Client: The target is a plasmid stabilization protein from unclassified Betaproteobacteria: MQIVYRRAAEGEFYEAAVRYEDRSLGLGRRFIAEVDASLQRALEHPAIYAELYRGIRGVSVRGFPYTVYFRAERDRLVVMAVFHDKRDPKVWQGRA

The starting nanobody, numbered sequentially along its chain, is: QVQLQESGGGLVQAGGSLRLSCAKSGRTILIVIMGWFRQAPGKEREFVAAIDWNKGGTNYADSVKGRFTILRDKGMNTAYLQMNSLEPEDTAVYYCAATTNFLLSSRDYDFWGQGTQVTVSS

Co-folded model of the target and the binder:
């Protein structure tokens, strides 16, 4: 099963990683690793993550106040958003 | 699960040019920097060039400055190494590499291709 990023989600991910790295050397690299680890866990058992909105599910990023929103498809996991936990959920819901 | 596949290696005469390609696939992790390394028989692998995938900034080994150019095409998910004014000492296996490290001067890369042979004859 593959992981595929929507363009908006990839952009958010990159920008968040840059902000963390600017805050502290190596922190952006750690954020990237934790997002990847979170998605690998979701790949193994996507159905254990509750549907939040129109087929979109979320997985928390360990050690960071971020959630990765994804849709599980037949042969892939589509990343819809990489959002800070305090951000308005209507923004990623509009991408459904 | 980033996969890197090099192509474009071969035999070329001294003074000639060659362009290597490295396609990345798998997209399971955000890559920040792509680079090229090379290893001649009996020698340690050495850094050649690096490019920041998003910002486009580059860094080169002194031995290749002015002769080699690293490029990327984000739409094609491909990095390139344009090698001009090739010399016999450029003969090596060339490896594409990628990292999530943000430091362009880092030489510690996370993902590696299988390598492509470049042979420069007199």
């Amino acid at each position: 099963m593959q992981i595929v990023y929507r363009r908006a989600a990839e952009g958010e991910f990159y920008e968040a990683a840059v902000r963390y790295e600017d805050r502290s050397l190596g922190l952006g690299r750690r954020f990237i690793a934790e997002v990847d680890a979170s998605l690998q866990r979701a790949l193994e058992h996507p159905a254990i993550y509750a549907e939040l909105y129109r087929g979109i599910r979320g997985v928390s990023v360990r050690g960071f106040p971020y959630t990765v929103y994804f849709r599980a498809e037949r042969d892939r996991l589509v990343v819809m958003a990489v959002f800070h936990d305090k951000r308005d959920p209507k923004v990623w819901q509009g991408r459904a | 699960q980033v996969q890197l596949q090099e192509s474009g290696g071969g035999l070329v005469q001294a003074g000639g040019s060659l362009r290597l390609s490295c396609a990345k696939s798998g997209r399971t992790i955000l890559i920040v920097i792509m680079g090229w390394f090379r290893q001649a028989p009996g020698k340690e692998r050495e850094f050649v060039a690096a490019i920041d995938w998003n910002k486009g900034g580059t860094n080169y080994a002194d031995s290749v400055k002015g002769r080699f150019t690293i490029l990327r095409d984000k739409g094609m998910n491909t990095a390139y190494l344009q090698m001009n004014s090739l010399e016999p000492e450029d003969t090596a296996v060339y490896y594409c590499a990628a990292t999530t490290n943000f430091l362009l001067s880092s030489r510690d890369y996370d993902f590696w291709g299988q390598g492509t042979q470049v042979t420069v004859s007199s």

Consultant: Every structure and outcome here is a computed prediction, untested by experiment.

Client: How would p.Leu30Phe + p.Asn54Phe + p.Thr100Asn change the binder's engagement with the target?

Consultant: It strengthens predicted engagement, and this variant becomes the template, our running best. In CDR1, Phe30 keeps leucine's contacts with target Phe13, Tyr14 and Ile32, adding Tyr5 and Glu10. In CDR2, Phe54 extends from target Tyr14 to Glu10. In CDR3, Asn100 loses threonine's hydrogen bond to target Arg29. Broader aromatic packing may help, but no swap can be credited alone.

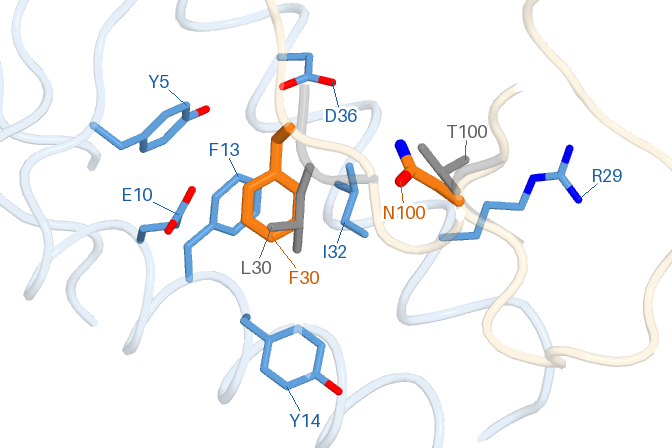
Swaps p.Leu30Phe and p.Thr100Asn near target Phe13, Tyr14, Arg29 and Ile32, with old side chains gray, new ones orange and target residues blue. Dashes in these pictures mark polar contacts in a single prediction; the text goes by what most predictions agree on, which may be fewer bonds.

Client: Rate p.Phe54Tyr as a modification to binding.

Consultant: Neutral, the predictions suggest, so the template stays. Tyrosine keeps the ring against target Glu10 and Tyr14, and its hydroxyl hydrogen-bonds to Glu10. Binder Thr28 meanwhile loses its hydrogen bond to target Gln40, possibly offsetting that gain.

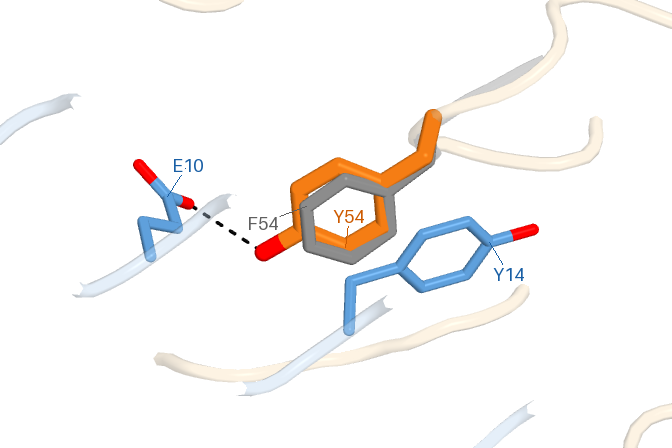
Swap p.Phe54Tyr beside target Glu10 and Tyr14.

Client: Judge the p.Asn100Ile variant: does binding drop?

Consultant: Yes, predicted binding drops, and we keep the template. Isoleucine adds target Arg29 to the existing Ile32 contact, but CDR1 contacts shift: binder Arg27 leaves target Leu43, and binder Thr28 leaves target Asp36 and Gln40. Those losses may outweigh the local gain.

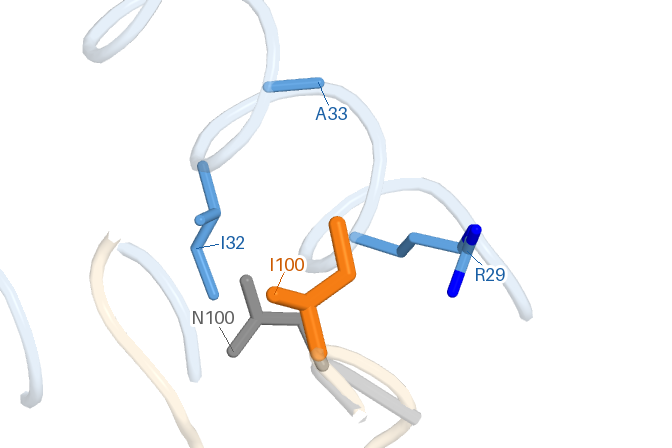
Swap p.Asn100Ile near target Arg29, Ile32 and Ala33.

Client: Should p.Arg27Lys + p.Asn101Arg be considered a downgrade from the template?

Consultant: Yes, a large predicted downgrade. Lys27 touches target Leu43 just as arginine does. In CDR3, however, Arg101 replaces an asparagine that only grazes target Arg29 and brings two positive charges together. Repulsion is a plausible cause, though neither swap is isolated.

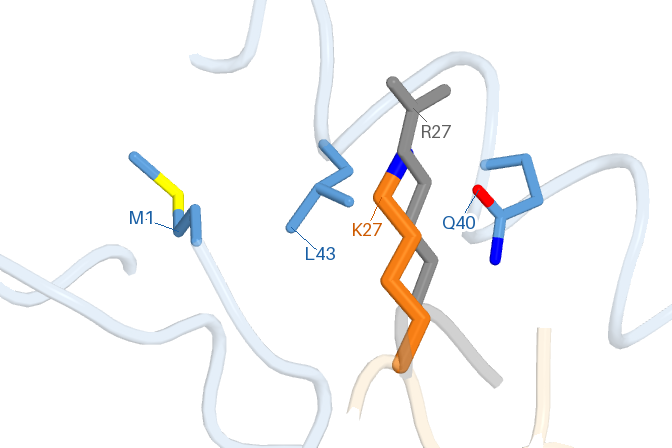
Swap p.Arg27Lys near target Met1, Gln40 and Leu43.

Client: How would p.Phe30Leu + p.Asn100Ile affect engagement?

Consultant: It strengthens modelled engagement, giving a new template. Leu30 gives up target Tyr5 but holds Glu10, Phe13, Tyr14 and Ile32, while Ile100 lies against target Arg29 and Ile32. Binder Ile29 regains target Ile32 and Asp36, and binder Thr28 shifts to target Ile3. Since Ile100 fares worse with Phe30, restoring leucine makes the difference here, perhaps by letting CDR1 settle differently.

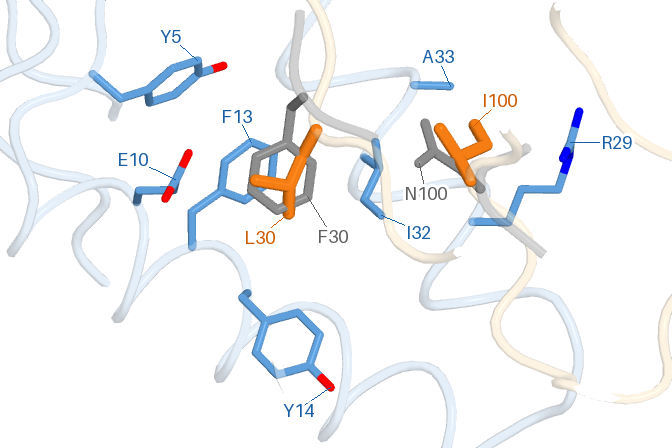
Swaps p.Phe30Leu and p.Asn100Ile near target Phe13, Tyr14, Arg29 and Ile32.

Client: How do you rate p.Asn101Leu?

Consultant: Very harmful, by prediction, so it is dropped. In this template, binder Asn101 hydrogen-bonds to target Arg29. Leucine is similar in size and still touches that arginine, but cannot accept a hydrogen bond, which probably explains the loss.

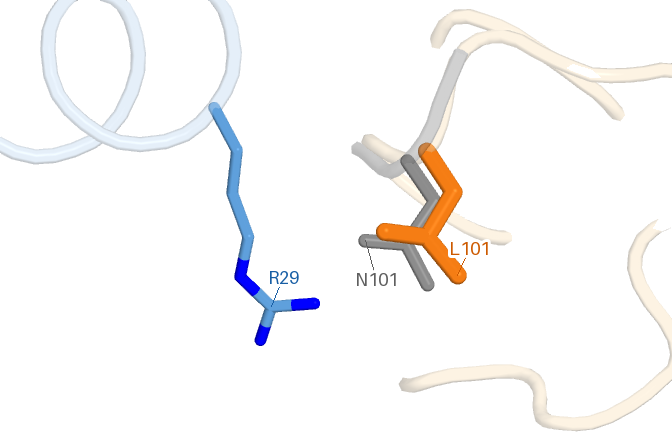
Swap p.Asn101Leu beside target Arg29.

Client: Does binding drop with p.Thr28His + p.Val32Met + p.Phe102Val?

Consultant: No, predicted binding holds about steady, and the template stays. His28 only brushes target Ile3, where threonine packs. Binder Met32 reaches target Tyr14 and Ile32, which valine hardly meets. In CDR3, Val102 retains target Val18, Glu21 and Gly28 but loses the ring's contacts with Ala17 and Ile32. The longer methionine may compensate for the shorter valine.

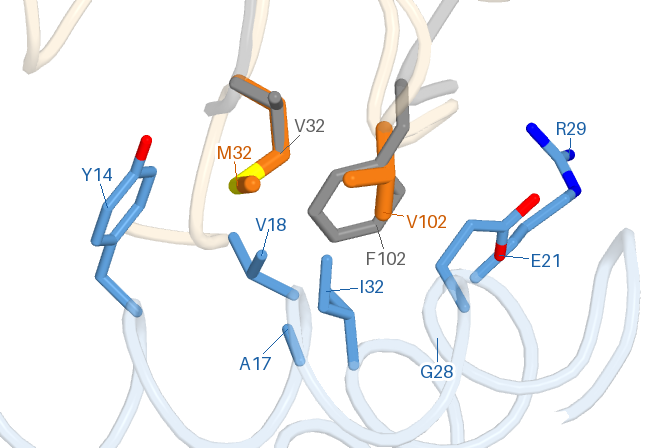
Swaps p.Phe102Val and p.Val32Met near target Tyr14, Ala17, Val18 and Ile32.

Client: Would p.Thr28Val + p.Phe102Arg count as a downgrade?

Consultant: Yes, a severe predicted downgrade, with no reliable bound arrangement to inspect. In the template, binder Thr28 touches target Ile3, and Phe102 covers a largely nonpolar helical patch including target Ala17, Val18 and Ile32. A charged arginine may suit that patch poorly, although Val28 could contribute.

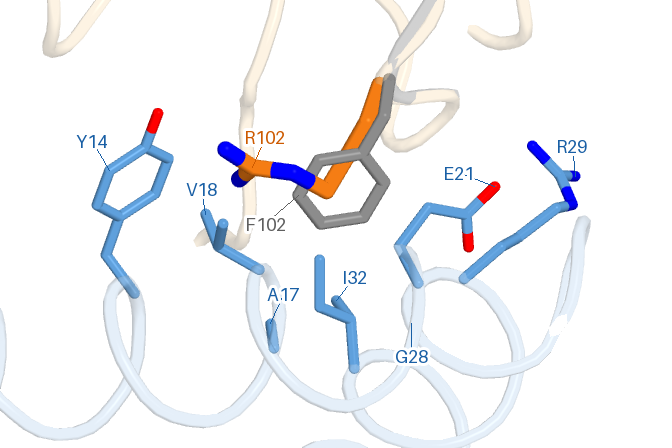
Swap p.Phe102Arg laid onto the template's pose, near target Ala17, Val18, Glu21 and Ile32.

Client: What would p.Asp52Tyr + p.Asn101Asp + p.Phe102Arg do to engagement?

Consultant: It sharply weakens predicted engagement, and the binder's placement is too uncertain to read new contacts. The swaps enlarge CDR2's Asp52, at the edge of target Tyr14, and put charges in place of Asn101's hydrogen-bonding amide and Phe102's ring. Both Arg102 variants fare badly, but neither isolates it.

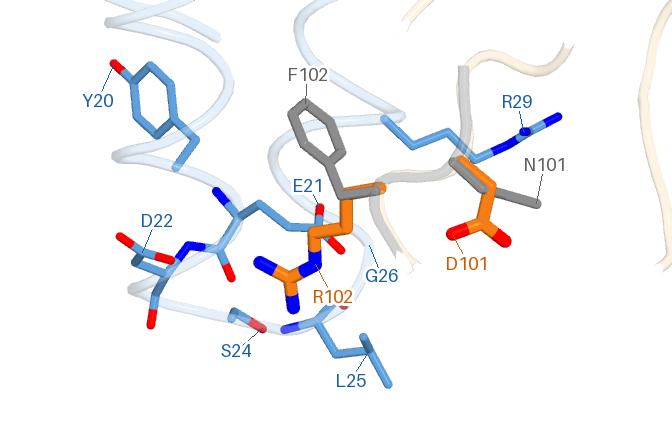
Swaps p.Phe102Arg and p.Asn101Asp laid onto the template's pose, near target Glu21, Leu25 and Arg29.

Client: Rate p.Ile29Thr + p.Asn101Asp for me.

Consultant: Strongly harmful, according to the predictions. Binder residue 29 moves from target Ile32 and Asp36 to Tyr5, and its neighbor Leu30 loses target Phe13 and Tyr14. Asp101 scarcely reaches target Arg29, so the hydrogen bond goes too. With both loops disturbed, either swap could be responsible.

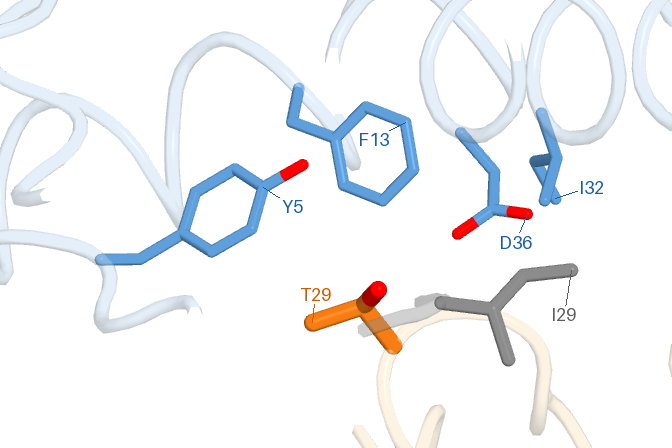
Swap p.Ile29Thr near target Tyr5, Phe13, Ile32 and Asp36.

Client: Judge p.Ile29Lys: does binding fall?

Consultant: Yes, predicted binding falls steeply, and no trustworthy complex emerges. Binder Ile29 rests against target Ile32 and Asp36. Lysine might seem a good partner for that aspartate, but the result suggests that branched, nonpolar packing matters more here.

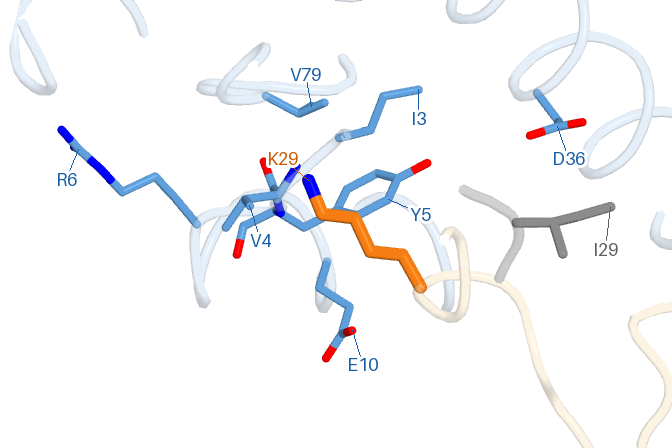
Swap p.Ile29Lys laid onto the template's pose, near target Ile3, Tyr5 and Asp36.

Client: Is p.Thr28Asn a downgrade from the template?

Consultant: No, a predicted upgrade, and it becomes the template. Threonine simply rests on target Ile3, whereas asparagine hydrogen-bonds to that residue's backbone and packs against target Tyr5. Its amide probably anchors CDR1 to this strand, where the backbone offers a polar partner despite the nonpolar side chain.

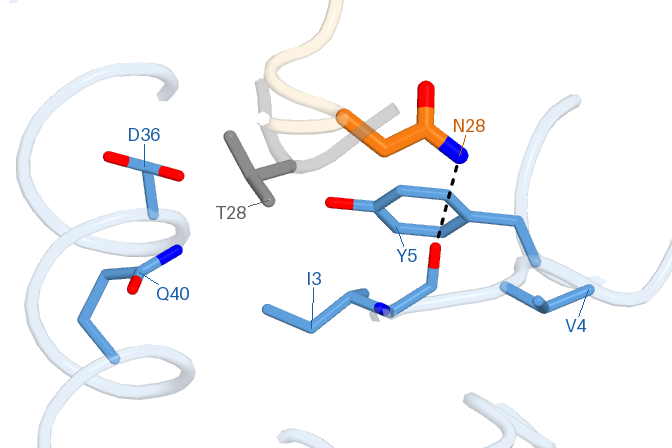
Swap p.Thr28Asn near target Ile3, Val4 and Tyr5.

Client: How would p.Ile100Asn + p.Asn101Asp alter engagement?

Consultant: It greatly weakens computed engagement, so we leave it behind. Asn100 trades packing on target Arg29 for a hydrogen bond and still touches target Ile32. Asp101 replaces its hydrogen bond with a salt bridge to the same arginine. These contacts look favorable and do not explain the decline.

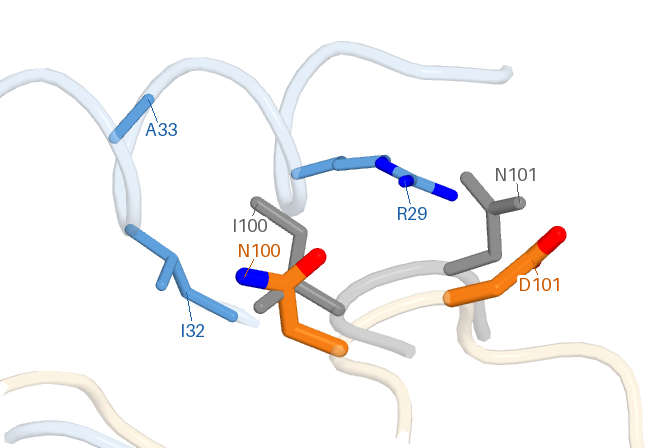
Swaps p.Ile100Asn and p.Asn101Asp near target Arg29, Ile32 and Ala33.

Client: What is your rating of p.Phe54Leu + p.Ile100Thr + p.Asn101Gly?

Consultant: Very harmful in the predictions. Leu54 still meets target Glu10 and Tyr14, and binder Asp52 gains a hydrogen bond to Tyr14. However, Thr100 no longer packs on target Arg29, and Gly101 has no side chain to bond with it. Loosening that hold may be the cost, though the lost ring could also matter.

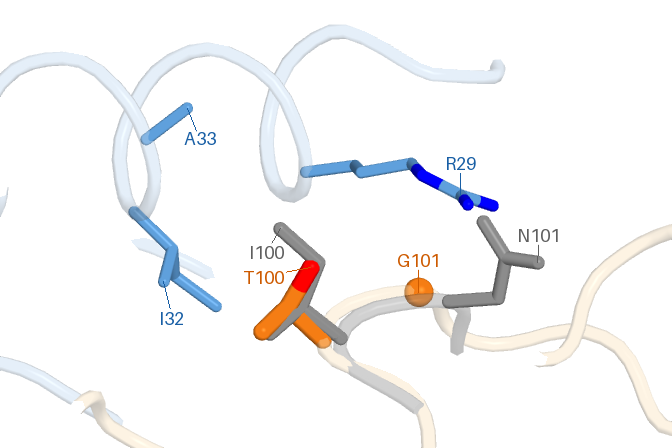
Swaps p.Ile100Thr and p.Asn101Gly near target Arg29, Ile32 and Ala33.

Client: With p.Asp52His, does binding drop?

Consultant: No, modelled binding is essentially level, and the template stays. Aspartate only skims target Tyr14, while histidine packs against it and forms a hydrogen bond. The contacts do not explain why this brings no clear gain.

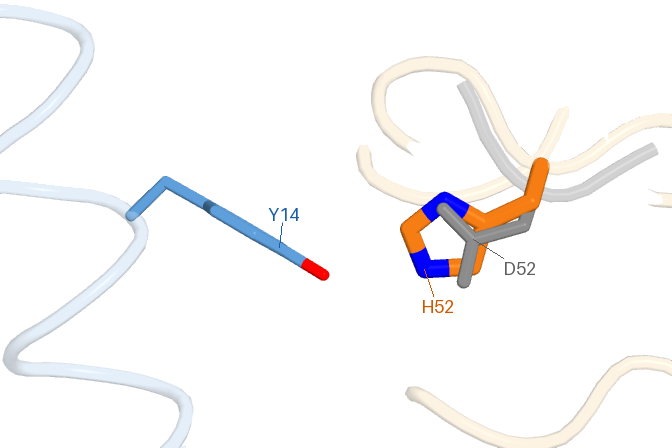
Swap p.Asp52His beside target Tyr14.

Client: Should we consider p.Asp110Val a downgrade?

Consultant: Yes, a major predicted downgrade. Binder Asp110, in CDR3, forms a salt bridge with target Arg29, whereas valine makes no lasting target contact. As this is the only swap, the charge pair looks important.

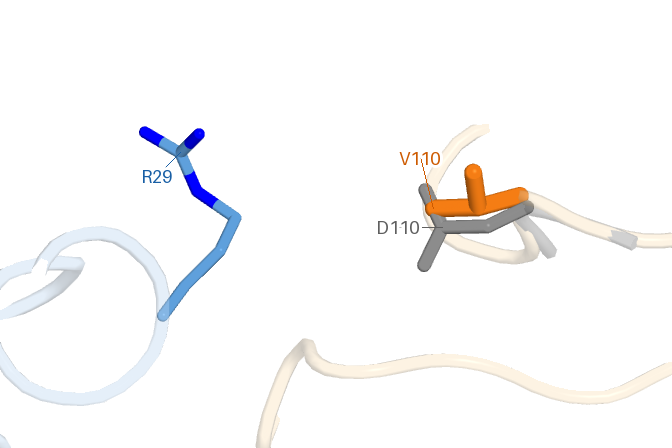
Swap p.Asp110Val near target Arg29.

Client: How would p.Leu30Asn + p.Lys55Asp change engagement?

Consultant: It weakens predicted engagement drastically, leaving no dependable bound structure. In the template, Leu30 sits against target Phe13, Tyr14 and Ile32, and CDR2's Lys55 lies on Tyr14. Asparagine is polar for that hydrophobic patch, and aspartate shortens Lys55 and reverses its charge. Either could be costly.

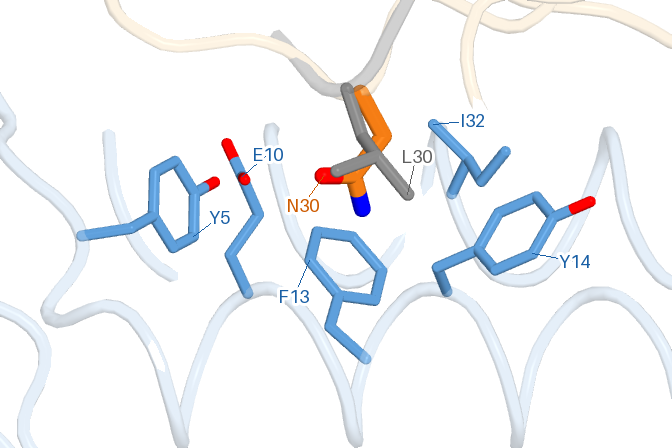
Swap p.Leu30Asn laid onto the template's pose, near target Phe13, Tyr14 and Ile32.

Client: Which design comes out best overall?

Consultant: The template carrying p.Thr28Asn + p.Asn54Phe + p.Thr100Ile relative to the start. It is predicted to bind far better, with a confidently modelled interface.

Its sequence is: QVQLQESGGGLVQAGGSLRLSCAKSGRNILIVIMGWFRQAPGKEREFVAAIDWFKGGTNYADSVKGRFTILRDKGMNTAYLQMNSLEPEDTAVYYCAATINFLLSSRDYDFWGQGTQVTVSS

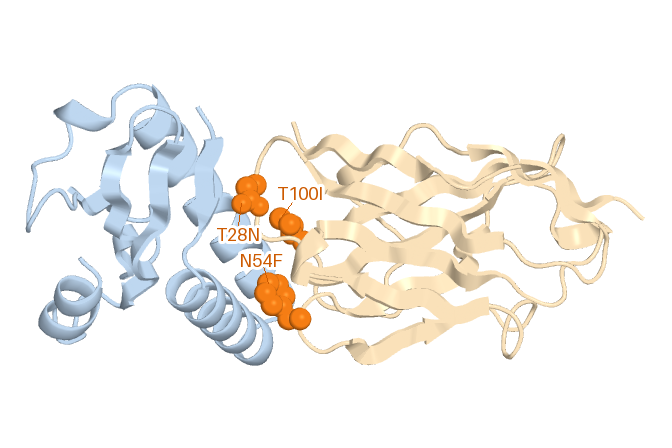
The final complex, with the target pale blue, the binder pale orange and side chains differing from the start as orange spheres.

Client: What does this target want from a binder?

Consultant: The predictions favor nonpolar cover over its helices: binder Ile29 and Leu30 across target Phe13, Tyr14 and Ile32, a phenylalanine or tyrosine at binder position 54 against target Glu10 and Tyr14, and binder Phe102 over target Ala17 and Val18. Binder Ile100 is favored in combination with Leu30.

They also favor specific polar partners. Target Arg29 takes a hydrogen bond from binder Asn101's neutral amide and a salt bridge from Asp110, while binder Asn28 engages the target Ile3 backbone.

Avoid lysine at binder position 29, leucine at 101 and valine at 110, each sharply unfavorable alone in the predictions. Every variant replacing Asn101 fares badly, and Arg102 and Asn30 are suspect, though seen only in combinations. An added hydrogen bond or salt bridge does not by itself promise better predicted binding.